Designing a minibinder against an Entamoeba BLOC-1-related complex subunit 6 protein

Target sequence: MSEKQQNDIEWVSPIPLVPTEEMLKDPSFEPLDPAAYLHTLHQQTTCCASALDDYIAKIQVFLQSCSDATSKSTEIHKASTNQVLLSVLDYSDSVDQLLNRFSQIEQSVAGLAELNAEVKDLRKKVEQLEVFVRQLCFKK

Starting binder, 73 residues: MSEADRRRLAAMQADLQEDIDEAQRLLDEIEASGDPDIEAILDLIAVLKRVVRKMENIIDTSEEILEEEAANL

This is the structural model for those sequences.
Amino acid sequence: MSEKQQNDIEWVSPIPLVPTEEMLKDPSFEPLDPAAYLHTLHQQTTCCASALDDYIAKIQVFLQSCSDATSKSTEIHKASTNQVLLSVLDYSDSVDQLLNRFSQIEQSVAGLAELNAEVKDLRKKVEQLEVFVRQLCFKK
Amino acid sequence: MSEADRRRLAAMQADLQEDIDEAQRLLDEIEASGDPDIEAILDLIAVLKRVVRKMENIIDTSEEILEEEAANL
Repeated sequence: MSEKQQNDIEWVSPIPLVPTEEMLKDPSFEPLDPAAYLHTLHQQTTCCASALDDYIAKIQVFLQSCSDATSKSTEIHKASTNQVLLSVLDYSDSVDQLLNRFSQIEQSVAGLAELNAEVKDLRKKVEQLEVFVRQLCFKK
Repeated sequence: MSEADRRRLAAMQADLQEDIDEAQRLLDEIEASGDPDIEAILDLIAVLKRVVRKMENIIDTSEEILEEEAANL
């Protein structure tokens, strides 16, 4: 359970960053321990940073592949002999590879948009935690 | 993608990792204290805000690089 919880620490934690009105009305409610809350938030940030690192590595490998395919396509255009048909078949294969890589770029852009939304949610959680912690200071 | 772009992203990733490591160290100290003061918690929050900002910068830079590559296809 704990290993799964740490490996699956996502935005599905049942405890909100800031106590809701419903939680405050519950007579059994205990305020969130700031240290435990910060531990959970740090784990979520680390998971998000690791996902971003993996995505950056995939982008780097993919961009290298696109550069290689572009160079091959340029060489095909230099053919000027009666072997143009053979060059066209080579060029068609290179074009198909470029189109596949372009589709991968589109998927990567969509993935970055999703990750950006997750990071924006993380920003809100950190800002809410700061407000909560500062309010605890003032109530003392 | 140019070699300069790859080096830039790698440097940003290493810089992000330094703050993630600092956040972990501060959290470990808070947990070990058992009764942390508010300043220790606020210091950790400040590091987490830097982590989020650096993640946003990496995403922005990655989007620019991908858009440039798409325009060149």

The target was a BLOC-1-related complex subunit 6 C-terminal helix domain-containing protein from Entamoeba, possibly just one domain of it. The site lay along two helical stretches, P34 to C66 and L98 to C137, where hydrophobic side chains mixed with polar and charged ones. The binder had two helices and began with no reliable placement on the target.

All structures and changes in binding described here were computed, and none was measured. Every swap was in the binder, and each variant was compared with the parent, the best design up to that point.

Variant 1. I45T and I59W replaced two isoleucines in helix 2, neither with assignable contacts. The variant underperformed in silico and was dropped. It had no reliable placement either, so contacts could not explain the result.

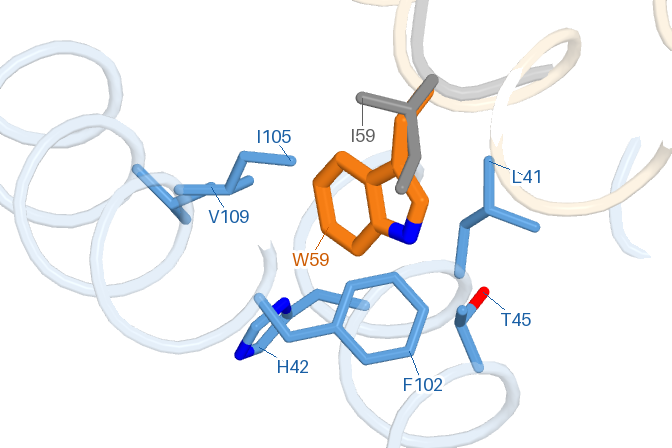
I59W near target L41, H42, T45, F102, I105 and V109, with the old binder laid onto the new pose, the old side chain gray, the new one orange and target residues blue. The close-ups each come from a single predicted structure, whose polar contacts are dashed; a bond that most other predictions lack is treated as absent in the text.

Variant 2. Q24Y put an aromatic ring on helix 1 and E56D shortened an acid on helix 2, at positions whose partners were unknown. Predicted affinity fell, and the starting design remained the parent. The binding mode was still too uncertain to suggest a cause.

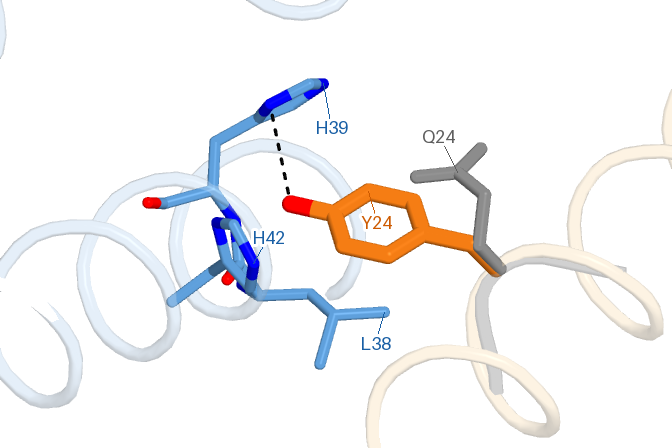
Q24Y near target L38, H39 and H42, with the old binder laid onto the new pose.

Variant 3. R6E reversed a charge on helix 1, while L44H and M55Q made helix 2 more polar. None of the old residues had defined contacts. The trio was predicted to improve binding and became the parent. A credible pose emerged, with binder H44 against target L38 and hydrogen-bonded to target H42. Binder Q55 bonded to the backbone of target T45 and touched L52 and V119, while binder E6 only grazed target Q60. Directional hydrogen bonds may have helped fix the helices' alignment, though no swap was tested alone.

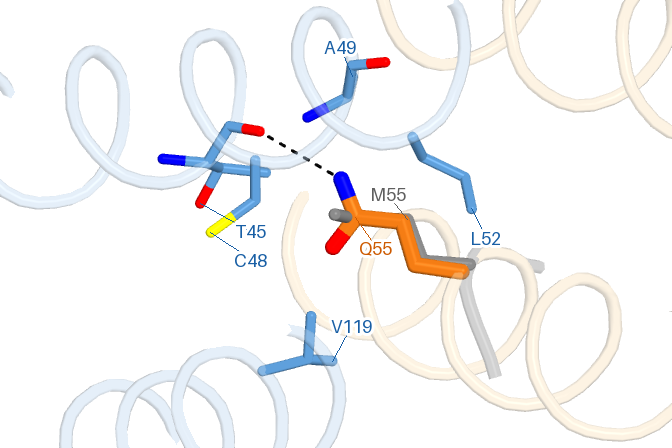
M55Q among target T45, C48, A49, L52 and V119.

Variant 4. I45V trimmed a helix 2 residue that touched target L38, L129 and E130. L73I branched the terminal residue, which met target L98, R101 and F102. The variant came out behind in the prediction and was set aside. Binder V45 no longer reached target L38, and binder I73 lost target R101, suggesting that reach mattered at one or both positions.

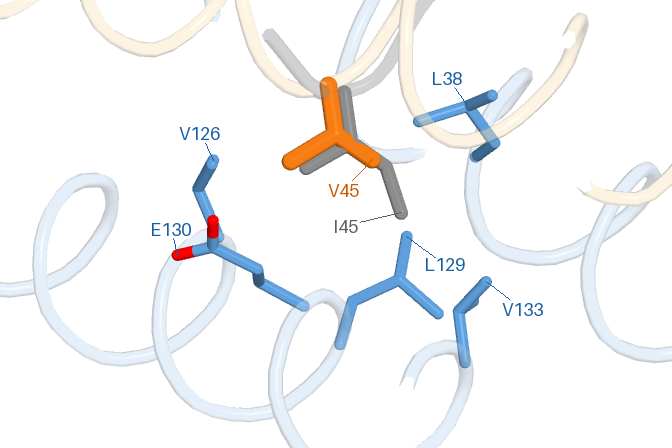
I45V beside target L38, V126, L129, E130 and V133.

Variant 5. L27H changed a helix 1 leucine resting on target H39 and H42, and S62M enlarged a helix 2 serine touching target L112. Predicted affinity rose, and both swaps were kept. Binder H27 retained its neighbors and added a hydrogen bond to target H39. Binder M62 stretched from target L112 to Y55, I56 and I59, plausibly filling a hydrophobic space too large for serine. Elsewhere, binder M1 met target Q60 and binder I20 met target A49.

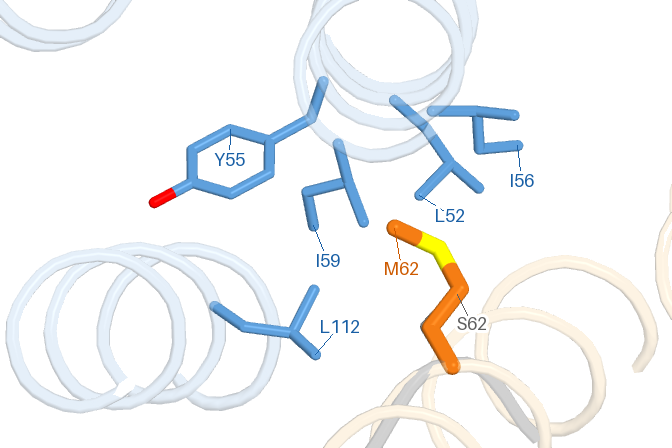
S62M among target L52, Y55, I56, I59 and L112.

Variant 6. A23N enlarged a helix 1 alanine that brushed target H42, and E69D shortened a helix 2 glutamate lying against target L63. The pair was predicted to destabilize the complex severely and was discarded. Binder N23 leaned on target H42 and binder D69 still touched target L63, so the visible losses were elsewhere. Binder H44 lost its hydrogen bond to target H42, binder L48 left that histidine, and binder A70 left target I105. Crowding at the histidine or aspartate's poor helix propensity could have contributed.

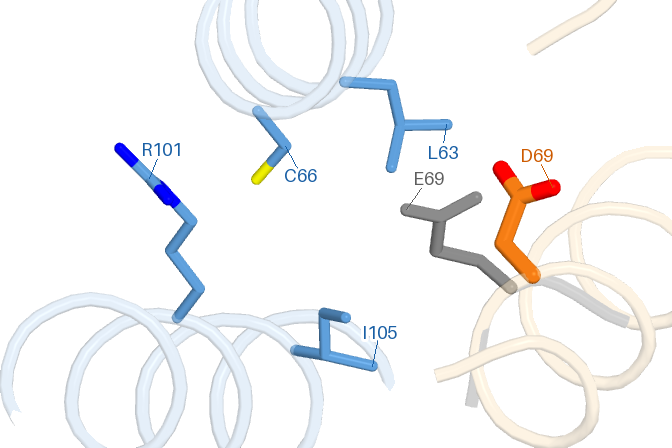
E69D near target L63, C66, R101 and I105.

Variant 7. I41L and V52I adjusted two hydrophobic residues in helix 2, the first touching target V133 and the second target V119 and R123. This design outperformed the parent in silico and replaced it. Binder L41 added target P34, A35 and L38, linking the two target stretches. Binder I52 settled against target L122, R123 and V126. Nearby, binder I38 moved from target V133 to L136, and binder L48 lost target V126. A closer hydrophobic fit was the likely benefit.

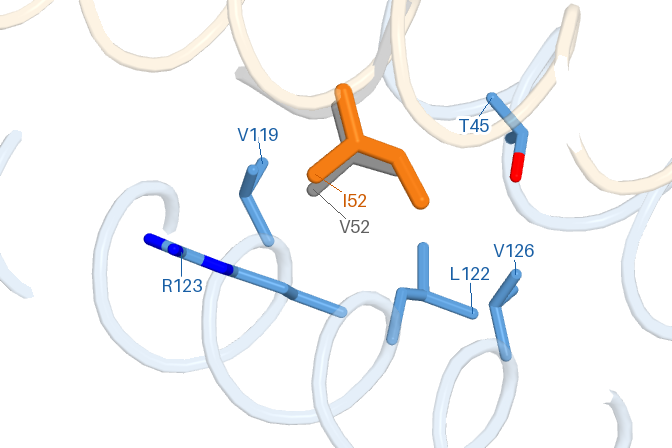
V52I beside target T45, V119, L122, R123 and V126.

Variant 8. I45N placed an amide where helix 2 met target L38, L129, E130 and V133. R53Q neutralized an arginine with no lasting target contact. Predicted affinity fell sharply, and the parent stood. Binder N45 kept target L38 and bonded to the backbone of V126 but lost its other partners, and binder L41 lost target V133. Binder Q53 hydrogen-bonded to target R123, while binder L66 gained target L63 and L112. These gains apparently could not repay the lost hydrophobic burial, consistent with the earlier threonine and valine variants at position 45.

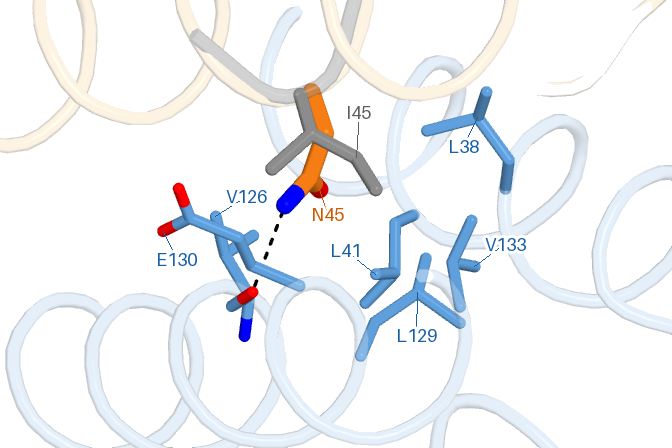
I45N among target L38, L41, V126, L129, E130 and V133.

Variant 9. P36I replaced a loop proline that skimmed target A35. E56D shortened a glutamate that lay against target V119 and R123 and formed a salt bridge with the latter. The swaps were predicted to impair binding and were not kept. Binder D56 preserved the salt bridge but lost the packing, binder I36 found no stable partner, and binder L41 lost target V133. Glutamate's extra length may have mattered, as may proline's restraint on the loop.

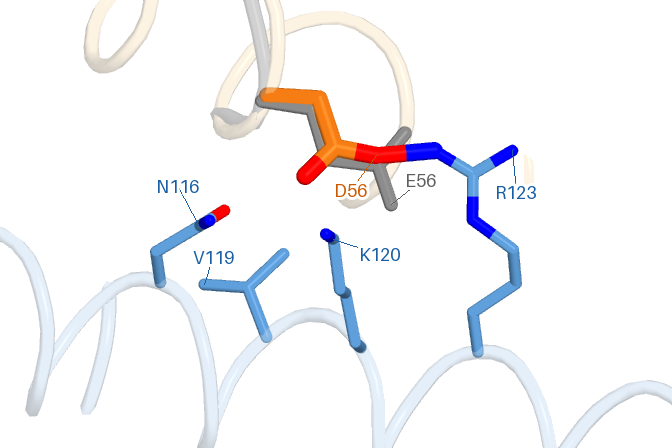
E56D near target N116, V119, K120 and R123.

Variant 10. L16H and I20L altered helix 1, where the leucine had no persistent contact and the isoleucine touched target A49. The variant came out ahead in the prediction and became the parent. Binder H16 now rested on target A49, while binder L20 only skimmed target T46 and A49. This exchange explained little, though removing an exposed leucine and placing a better helix former at position 20 may have helped.

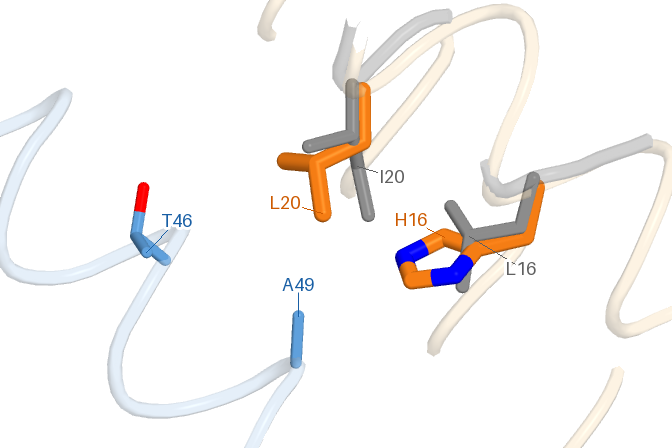
I20L and L16H beside target T46 and A49.

Variant 11. L41F enlarged a helix 2 residue touching target A35, L38 and V133, and I58M unbranched one touching target L52. Predicted affinity was essentially unchanged, so the parent was retained. Binder F41 kept target A35 and L38 but lost V133, binder M58 stayed on target L52, and binder I38 lost target L136. The larger ring seemed tolerable without offering a better fit.

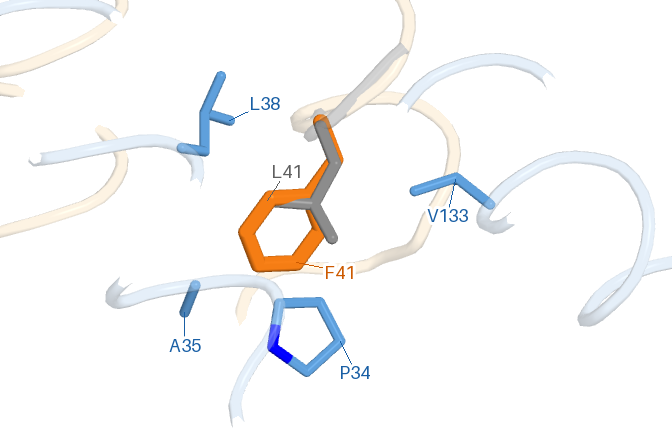
L41F among target P34, A35, L38 and V133.

Variant 12. E6Y and A23E changed helix 1, where the glutamate had no regular partner and the alanine grazed target H42. Together they were predicted to stabilize the complex, and both were carried forward. Binder Y6 lay against target Q60 and made a hydrogen bond to it involving the backbone. Binder E23 touched and hydrogen-bonded to target H42, taking over from binder Q24. Binder L9, L20 and I59 gained target I59, A49 and L52 respectively, while binder M1 left target L63. Helix 1 probably sat more securely, and glutamate may have offered the histidine a better bonding geometry than asparagine had.

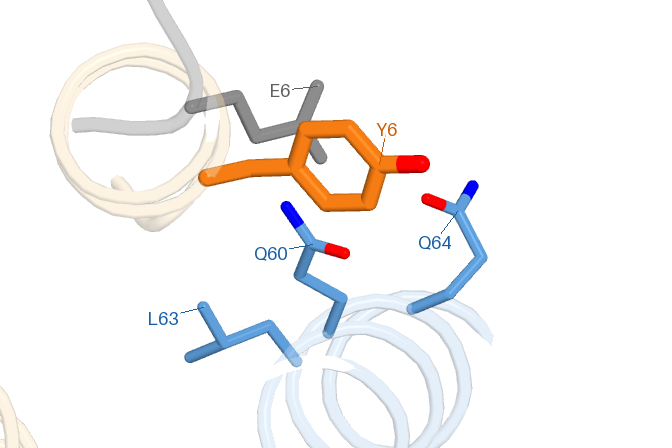
E6Y near target Q60, L63 and Q64.

Variant 13. I52L moved the branch of a side chain touching target L122, R123 and V126. E69D shortened the glutamate that now met target F62 and L63. The design underperformed badly in silico and was dropped. Binder L52 traded target V126 for T45 and V119, and binder D69 lost target F62. Despite new contacts from binder M1 and Q55, helix 1 lost its hydrogen bonds to target Q60 and D53. A second large setback involving E69D cast suspicion on that swap, although it was never isolated.

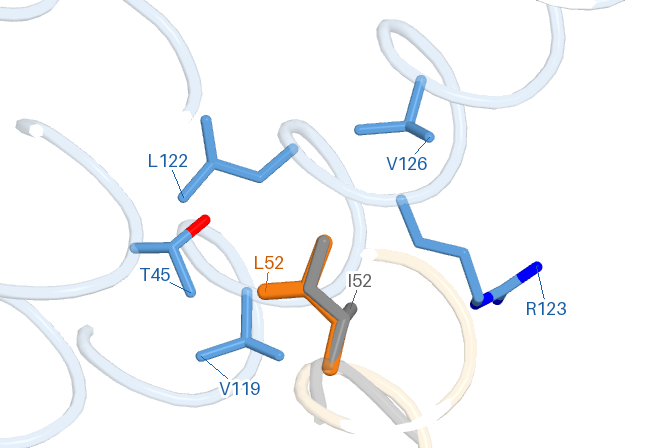
I52L beside target T45, V119, L122, R123 and V126.

Variant 14. L42D and I59N made two helix 2 positions polar. The leucine had touched target V133 and R134, and the isoleucine target L52, L115, N116 and V119. The pair was predicted to impair binding greatly and was rejected. Binder D42 barely reached target V133, and binder N59 only brushed the old partners. Binder Y6, L9 and H16 also lost interactions, though binder M1 and Q55 gained some. Short polar groups probably left hydrophobic surface unfilled and were costly to strip of water.

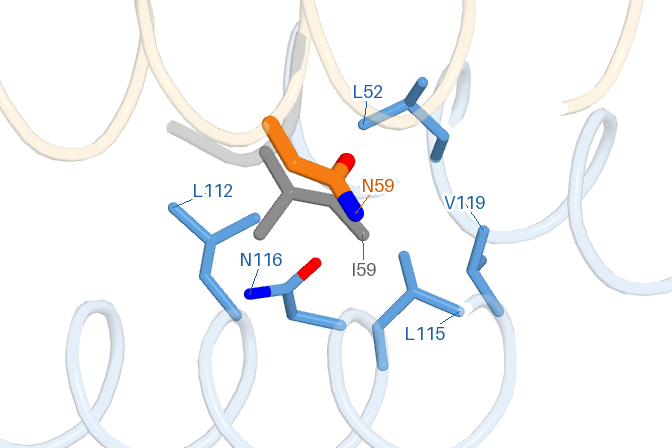
I59N among target L52, L112, L115, N116 and V119.

Variant 15. D5A removed a helix 1 acid that grazed target L63, and A70G removed a helix 2 methyl group touching target I105. Predicted affinity dropped steeply, leaving the parent in place. Binder A5 settled on target L63, but binder G70 merely skimmed target F102. Binder E63 lost target L112 and binder L66 lost target S108 and V109, while binder I59 and L73 picked up target L112 and L99 respectively. Glycine may have loosened the end of the helix.

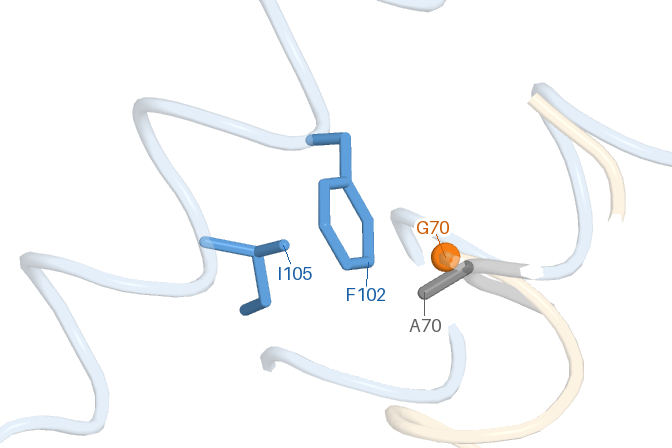
A70G near target F102 and I105.

Variant 16. Q13M replaced a helix 1 glutamine that hydrogen-bonded to target D53 and touched I56. L66F enlarged a helix 2 leucine set among target I59, I105, S108 and V109. The variant came out far behind in the prediction and was not kept. Binder M13 touched target L52, D53 and I56 but could not replace the hydrogen bond. Binder F66 gained target L112 while losing I59 and S108. Binder M1 and Y6 rearranged their contacts, binder L9 left target I59, and binder E56 lost its packing against target R123. The ring may have been too bulky, or the missing bond may have let helix 1 shift.

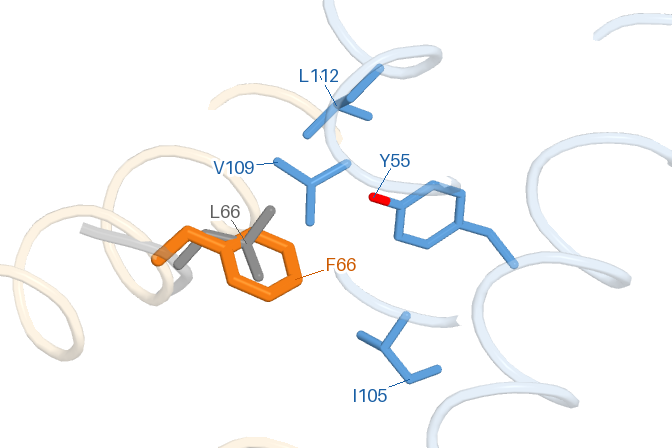
L66F near target Y55, I105, V109 and L112, with the old binder laid onto the new pose.

The best design was variant 12, which carried R6Y, L16H, I20L, A23E, L27H, I41L, L44H, V52I, M55Q and S62M relative to the start. Its predicted binding was far better than the starting design's, and its interface was modelled with confidence.

Final binder: MSEADYRRLAAMQADHQEDLDEEQRLHDEIEASGDPDIEALLDHIAVLKRVIRKQENIIDTMEEILEEEAANL

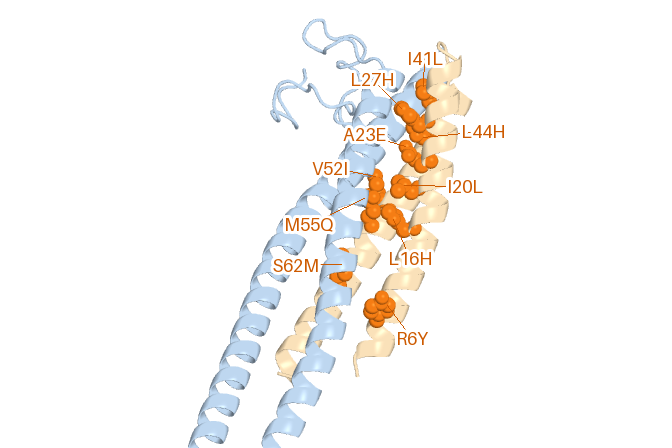
The whole final complex, with the target pale blue, the binder pale orange and side chains that differ from the start as orange spheres.

For this target, the predictions favored a long aliphatic face on binder helix 2, spanning both target stretches. Binder L41, L42 and I45 covered the region around target L38, L129 and V133, and binder I52 fitted against target L122 and V126. Binder I59 and M62 filled the middle around target L52, Y55, L112 and L115. Binder L66, A70 and L73 continued the face across target V109, I105 and F102.

Long polar side chains were favored where the target offered partners. Binder Y6, Q13, E23 and H27 hydrogen-bonded to target Q60, D53, H42 and H39 respectively, and binder Q55 to the backbone of target T45. Binder K49 and E56 formed salt bridges with target E130 and R123.

The predictions argued against short polar residues at binder positions 42, 45 and 59, valine at 45, aspartate at 56 or 69, and glycine at 70. Leucine at 52, methionine at 13 and phenylalanine at 66 also appeared only in disfavored designs. Because swaps were always tested in combination, these preferences were inferred from designs as a whole.